The starting design is a nanobody modelled against an unannotated protein, or possibly one domain of it, from an Actinomycetes bacterium. Nothing here is measured in a lab: the structures and the outcomes all come from computer prediction.

The target: MTVQFLIRMKVNFPDDLSDGDRLELRQQEAIKASALAKEGVLLRLWRADSNTTTWGIWQADKASTIEEVLVSLPLHRYMNTEIHQLTEHPNDPAEK

The starting nanobody: QVQLVESGGGLVQPGGRLRLSCAASGFTSSSLYVQWYRQSPGTERELVAAIDTDGDEADYGDSVKGRFTISRDNAKTTVYLEMNSLKPEDTATYYCSAIQGRDIYWGRGTQVTVSS

Modelled complex:
């Protein structure tokens, strides 16, 4: 059984991180996100708050799997995350 | 489908300048993460610069910061790499790459040679 999660992410780089290190980390993050999307773990991403915040829909069999995936992200050490497990709502207008 | 074609490479003397273009077709959105890589024979590819085209945020490798500028033409599907103060060490094949959702695309590369 897959469970969906609404996750908010905000990245804050320290001032002493070099531009090259930021480039490498952002590129590695983009590649990891693409791989997770291909695996079906990452379903959707959006930007909010003048592009300072990223929201996403993720899925896995259990919450601990999502936590492990987030820890594995290249940007994890600079990232604040909020994880909200989702369940179905009877007033959801989406089909299926 | 997304296709990437690089152009603008060539032979230039040290201290010179070049402008590379990465022409993209098949994009369905202006929100792309586009990267320039370079590779010299016998070395691994080096990530040189990247641009998030949604907000025009750019990042540069330490070896090129201050000399290279990545940009994109407004409302167009072309990403540019302006290379100034070129050095022999910048000699390489330059590739553009783009991520669209689950897929990563690569161009065929364009040669830049910096030699006196």
């Amino acid at each position: 059984m897959t469970v969906q999660f609404l996750i908010r992410m905000k990245v804050n780089f320290p001032d002493d991180l070099s531009d090259g290190d930021r480039l490498e980390l952002r590129q590695q993050e983009a590649i990891k996100a693409s791989a997770l999307a291909k695996e079906g773990v990452l379903l959707r991403l959006w930007r909010a708050d003048s592009n300072t915040t990223t929201w996403g829909i993720w899925q896995a069999d259990k919450a601990s799997t999502i936590e492990e995936v987030l820890v594995s992200l290249p940007l994890h050490r600079y990232m604040n995350t909020e994880i909200h497990q989702l369940t179905e709502h009877p007033n959801d207008p989406a089909e299926k | 489908q997304v296709q990437l074609v690089e152009s603008g490479g060539g032979l230039v003397q040290p201290g010179g300048r070049l402008r590379l273009s990465c022409a993209a077709s098949g994009f369905t959105s202006s929100s792309l993460y586009v990267q320039w890589y370079r590779q010299s024979p016998g070395t691994e590819r080096e990530l040189v610069a990247a641009i998030d085209t949604d907000g025009d945020e750019a990042d540069y490798g330490d070896s090129v910061k201050g000399r290279f500028t990545i940009s994109r033409d407004n409302a167009k599907t072309t990403v540019y790499l302006e290379m100034n103060s070129l050095k022999p060490e910048d000699t390489a094949t330059y590739y553009c790459s783009a991520i669209q959702g689950r897929d990563i695309y690569w161009g065929r590369g364009t040669q830049v040679t910096v030699s006196s």

Residues are numbered sequentially along each chain, without an antibody numbering scheme. The nanobody lies along a helical stretch of the target, from D19 to K38. Its framework meets the early part, CDR1 covers the middle, and CDR3 reaches the far end. CDR2 sets acidic side chains against the target's R26 and R47, the latter on a strand.

Each round makes a swap in the parent, meaning the best design so far, and compares the two.

## Round 1: D59→N

The binder's D59, in CDR2, rests against the target's L23 and forms a salt bridge with R26. Is D59→N predicted to out-bind the parent?

No, it ties, so the parent stays. N59 gives up the salt bridge but keeps touching L23 and hydrogen-bonds to the target's D19, as does the backbone of the binder's Y60. The new bonds may make up for the lost charge pair.

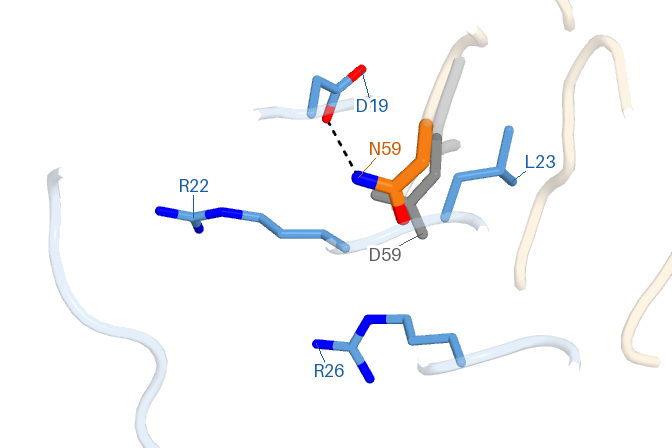
D59→N near the target's D19, R22, L23 and R26, with the old side chain in gray, the new one in orange and target residues in blue. Throughout, dashed lines are the polar contacts of just the one model drawn; the text goes by what most predictions agree on, which may be fewer bonds.

## Round 2: D59→Y

If a tyrosine takes over the aspartate's place against L23 and R26, does the modelled binder hold on any differently?

Yes, it loses hold. The prediction no longer settles on a reliable pose, so there are no new contacts to read. A large ring may be hard to fit here, and it cannot replace the negative charge.

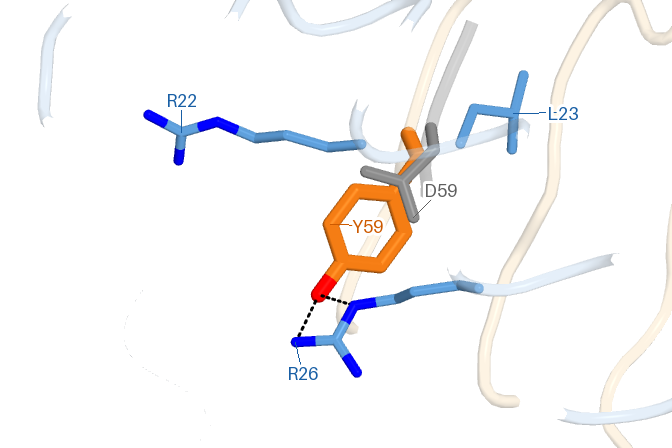
D59→Y with the target's R22, L23 and R26.

## Round 3: I99→L

In CDR3, the binder's I99 lies against A30 and I31 on the target helix. Does the prediction say I99→L favours binding or disfavours it?

It disfavours it, and the binder's placement becomes uncertain. Leucine is the same size and similarly hydrophobic but branches farther from the backbone, which suggests that shape matters at this patch.

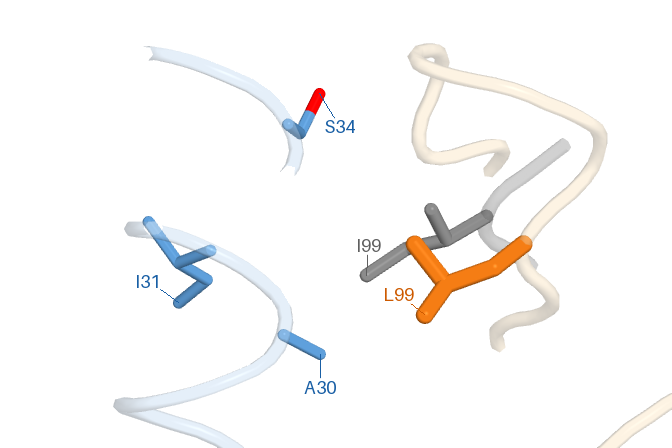
I99→L with the target's A30, I31 and S34.

## Round 4: D59→Q

Glutamine puts a longer, neutral side chain where the binder's D59 meets L23 and R26. What is the best estimate: does D59→Q strengthen, weaken or preserve binding?

It weakens it, by this estimate, and no dependable complex emerges. Asparagine offers the same amide and ties, so the extra length is the likely problem.

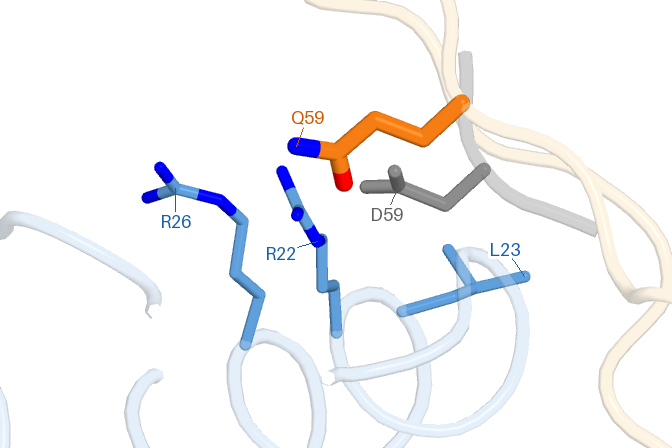
D59→Q with the target's R22, L23 and R26.

## Round 5: D59→I

This swap puts a branched hydrocarbon at the same spot, beside the target's nonpolar L23 and charged R26. What is the expected affinity change?

A decrease, with no trustworthy pose. Isoleucine might suit L23, but it can form neither a salt bridge nor a side-chain hydrogen bond. Together, the swaps here suggest that position 59 needs something both short and polar.

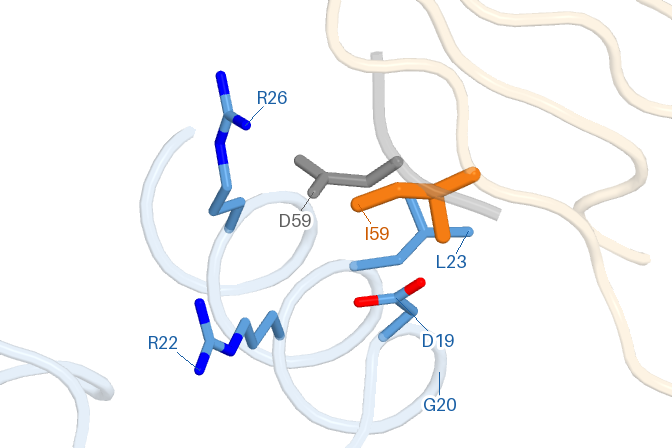
D59→I with the target's D19, G20, R22, L23 and R26.

## Round 6: D103→S

The binder's D103, in CDR3, only grazes the target's S34 and K38. Compare D103→S with the parent: which is predicted to bind more tightly?

The parent. The variant cannot be placed with confidence, something such faint contacts do little to explain. Possibly the aspartate supports the loop's shape or is attracted to K38.

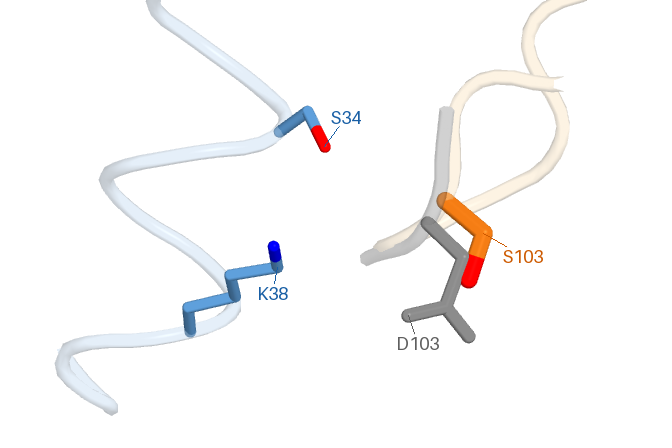
D103→S with the target's S34 and K38.

## Round 7: D103→E

D103→E keeps the negative charge on the fringe of S34 and K38 and adds a carbon to the side chain. Can it out-bind the parent in the prediction?

No, it falls short, and its pose is unresolved. Since serine and glutamate both do worse, charge alone seems insufficient, and aspartate's particular geometry may count.

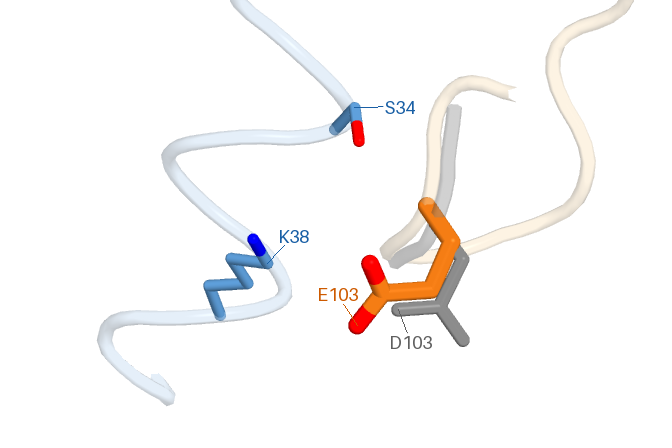
D103→E with the target's S34 and K38.

## Round 8: Y33→F

The binder's Y33, in CDR1, leans on the target's Q27 and A30. If Y33→F removes its hydroxyl, does the predicted grip change?

Yes, it loosens, and no convincing arrangement of the pair remains. The hydroxyl has no evident hydrogen bond to the target, so the contacts leave this unexplained. It could be helping to organize the binder's own surface.

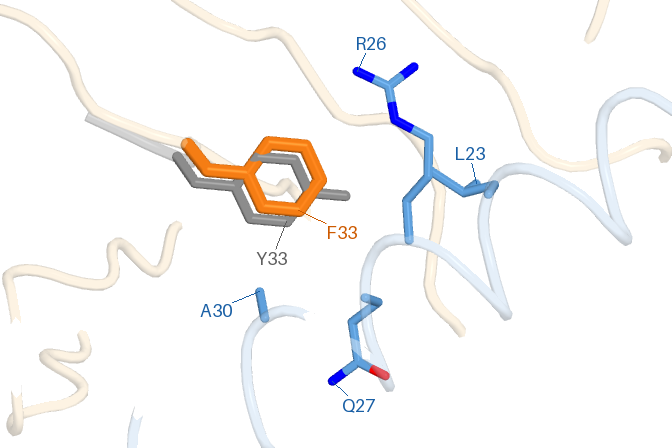
Y33→F with the target's L23, R26, Q27 and A30.

## Round 9: D56→G

The binder's D56 sits in CDR2 without any lasting contact with the target. Is D56→G computed to favour binding or disfavour it?

It favours it, and this variant becomes the parent. G56 makes no steady contact either, so the benefit is presumably indirect. Glycine may let the loop turn more comfortably, or removing a charge may ease repulsion among CDR2's acidic residues.

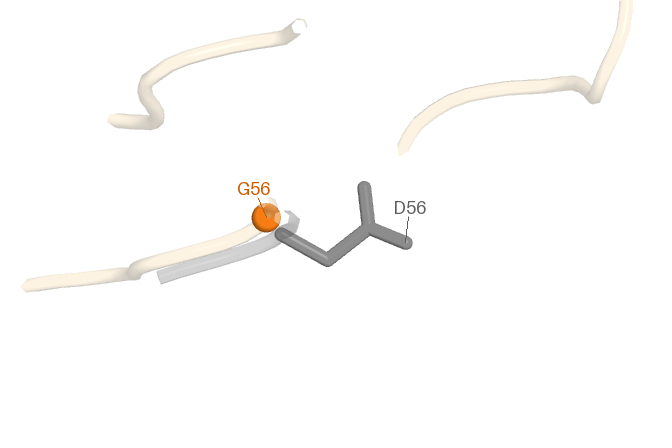
D56→G, with no target residue close enough to be drawn.

## Round 10: R102→V

In CDR3, the binder's R102 hydrogen-bonds through its backbone to the target's S34 and lies across A37 and K38. Would R102→V be expected to strengthen, weaken or preserve binding?

It would weaken it, by this estimate, leaving the docking in doubt. Valine is short and branches right beside the backbone, so it may cover less of the helix or strain the loop.

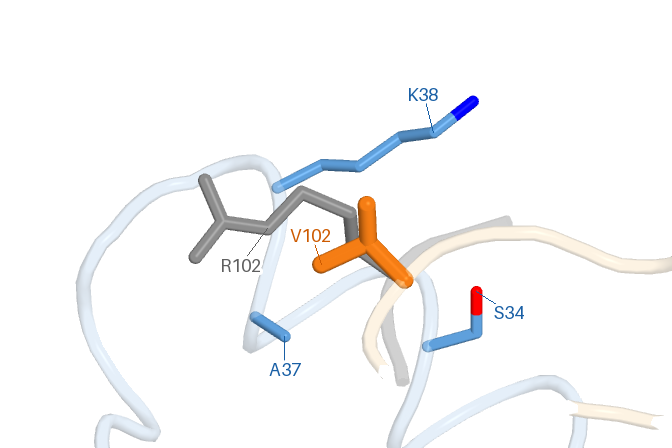
R102→V with the target's S34, A37 and K38.

## Round 11: D52→E

The binder's D52, in CDR2, forms a salt bridge with the target's R47. What change in affinity is expected from D52→E?

An increase, and the swap is carried forward. E52 keeps the bridge. Elsewhere, the binder's L47 gains contact with the target's E24, while a salt bridge that D103 makes to K38 in the parent disappears. The longer acid may reach its arginine while letting the whole nanobody settle a little differently.

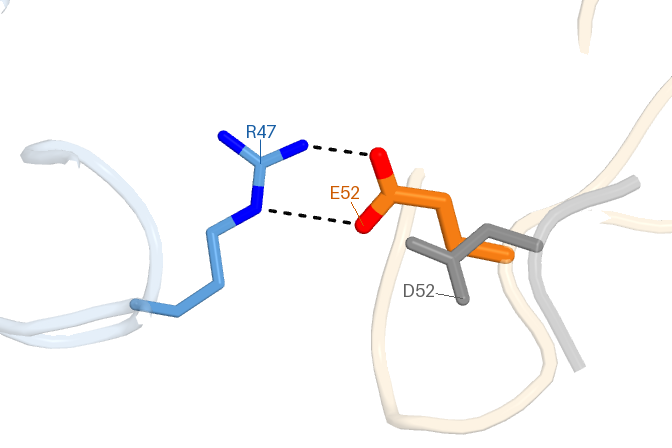
D52→E with the target's R47.

## Round 12: G55→S + E57→V

Both swaps are in CDR2. The binder's G55 just brushes the target's N51, and E57, salt-bridged to R26 at the start, only skims it in the current parent. Which binds more tightly in the model, the double variant or the parent?

The double variant, which becomes the new parent. S55 and V57 still hardly touch those residues, though the binder's I104 now meets the target's S34. The local contacts offer little explanation, and neither swap can be credited alone.

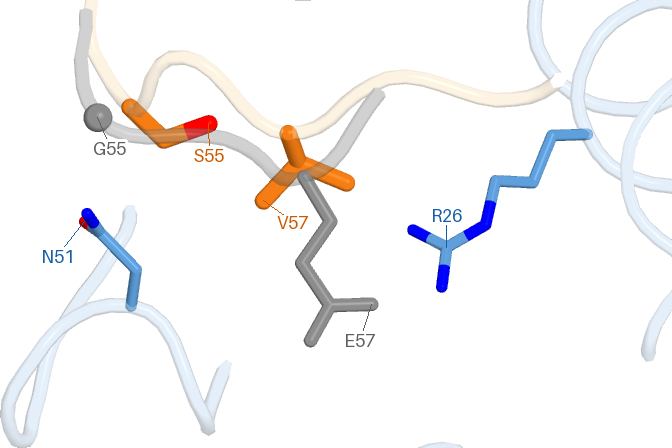
G55→S + E57→V with the target's R26 and N51.

## Round 13: V57→I

The binder's V57 makes only glancing contact with the target's R26. Is the slightly larger V57→I variant predicted to out-bind the parent?

Yes, it is, and it takes over as parent. I57 rests against the target's R47, and the binder's S55 now sits against N51. Arginine has a hydrocarbon stem beneath its charged tip, and the added carbon probably helps isoleucine reach that side chain while E52 pairs with the charge.

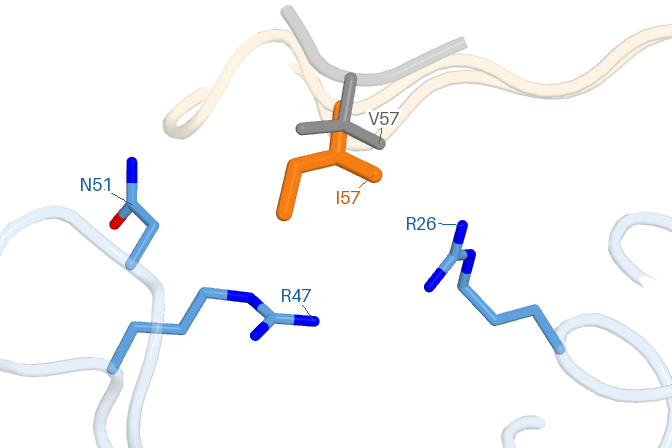
V57→I with the target's R26, R47 and N51.

## Round 14: G101→E

The binder's G101, in CDR3, makes a backbone hydrogen bond to the target's S34. With G101→E, does the modelled binder hold on any differently?

Yes, it holds less well. The backbone bond survives and D59 packs more closely with the target's R26, but the binder's D62 ends up near the target's D19, bringing negative charges together. A side chain here may shift the binder enough to disturb the opposite end of the interface.

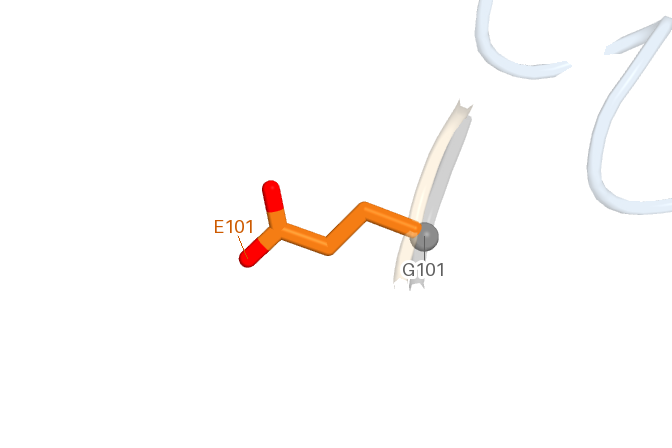
G101→E, with no target residue near enough to appear.

## Round 15: R102→F

R102→F puts an aromatic ring where the binder's arginine covers A37 and K38 and bonds through its backbone to S34. Does the model favour this for binding or disfavour it?

It disfavours it. F102 keeps those contacts, but the binder's I99 loses touch with the target's I31. With valine also doing worse, the position seems to prefer arginine's long, flexible, charged side chain to a hydrophobic one.

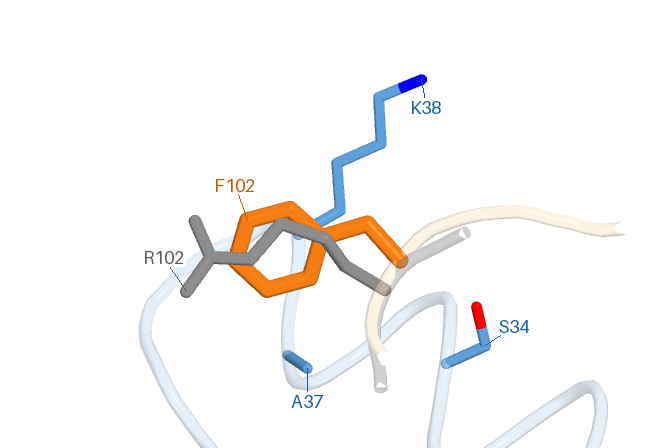
R102→F with the target's S34, A37 and K38.

## Round 16: G101→L

G101→L adds a nonpolar side chain to the binder's glycine, whose backbone bonds to the target's S34. By the best estimate, is binding strengthened, weakened or preserved?

Weakened, by this estimate. The S34 bond remains, R102 gains a backbone bond to the target's K38, and D59 presses closer to R26. However, the binder's L47, Y60 and I99 lose their respective contacts with E24, G20 and I31, and D62 again approaches D19. Both a charged and a nonpolar replacement do worse, suggesting that glycine's small size or backbone freedom is what matters.

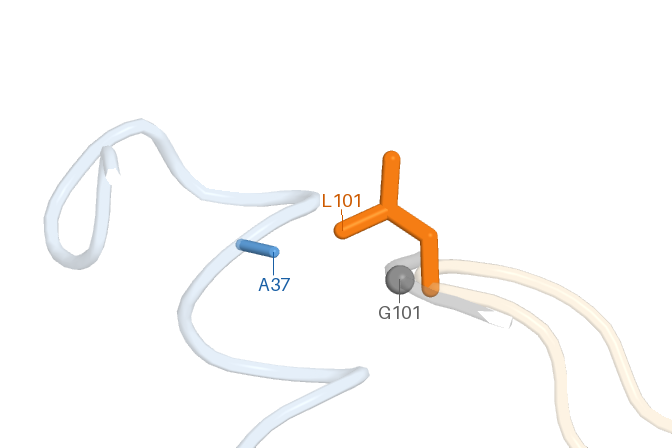
G101→L with the target's A37.

## The resulting design

The best design overall comes from round 13 and carries D52→E + G55→S + D56→G + E57→I, all in CDR2. It is predicted to bind far better than the start, with a confidently modelled interface.

Its sequence: QVQLVESGGGLVQPGGRLRLSCAASGFTSSSLYVQWYRQSPGTERELVAAIETDSGIADYGDSVKGRFTISRDNAKTTVYLEMNSLKPEDTATYYCSAIQGRDIYWGRGTQVTVSS

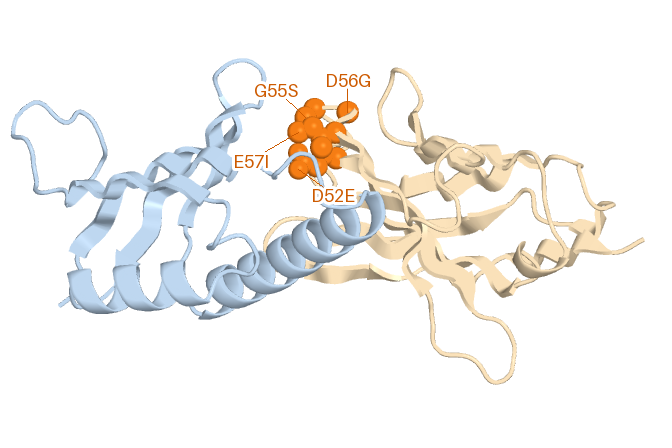
The whole final complex, with the target in pale blue, the binder in pale orange and side chains that differ from the start as orange spheres.

## What this target wants

The predictions favor a binder that follows the helix closely. At its beginning, the framework's Y60, D62 and K65 make polar contacts with the target's S18, D19 and G20. Farther along, the binder's L47 covers L23, E24 and Q27, and Y37 hydrogen-bonds to Q27. These positions are untested by swaps. Beside the target's L23 and R26, binder position 59 does best with a short polar residue, aspartate or asparagine.

Toward the middle and far end, the predictions favor keeping the binder's Y33 against Q27 and A30, I99 against A30 and I31, and G101 and R102 with their backbones bonded to S34, followed by D103. Even conservative swaps at 33, 99 and 103 are best avoided, as are bulk at 101 and hydrophobic replacements at 102.

The predicted gains lie around the target's R47 and N51. There the favored CDR2 has glutamate at 52 to pair with the arginine, isoleucine at 57 to lie against it, and glycine at 56, with serine at 55 beside N51, although that serine is never tested alone.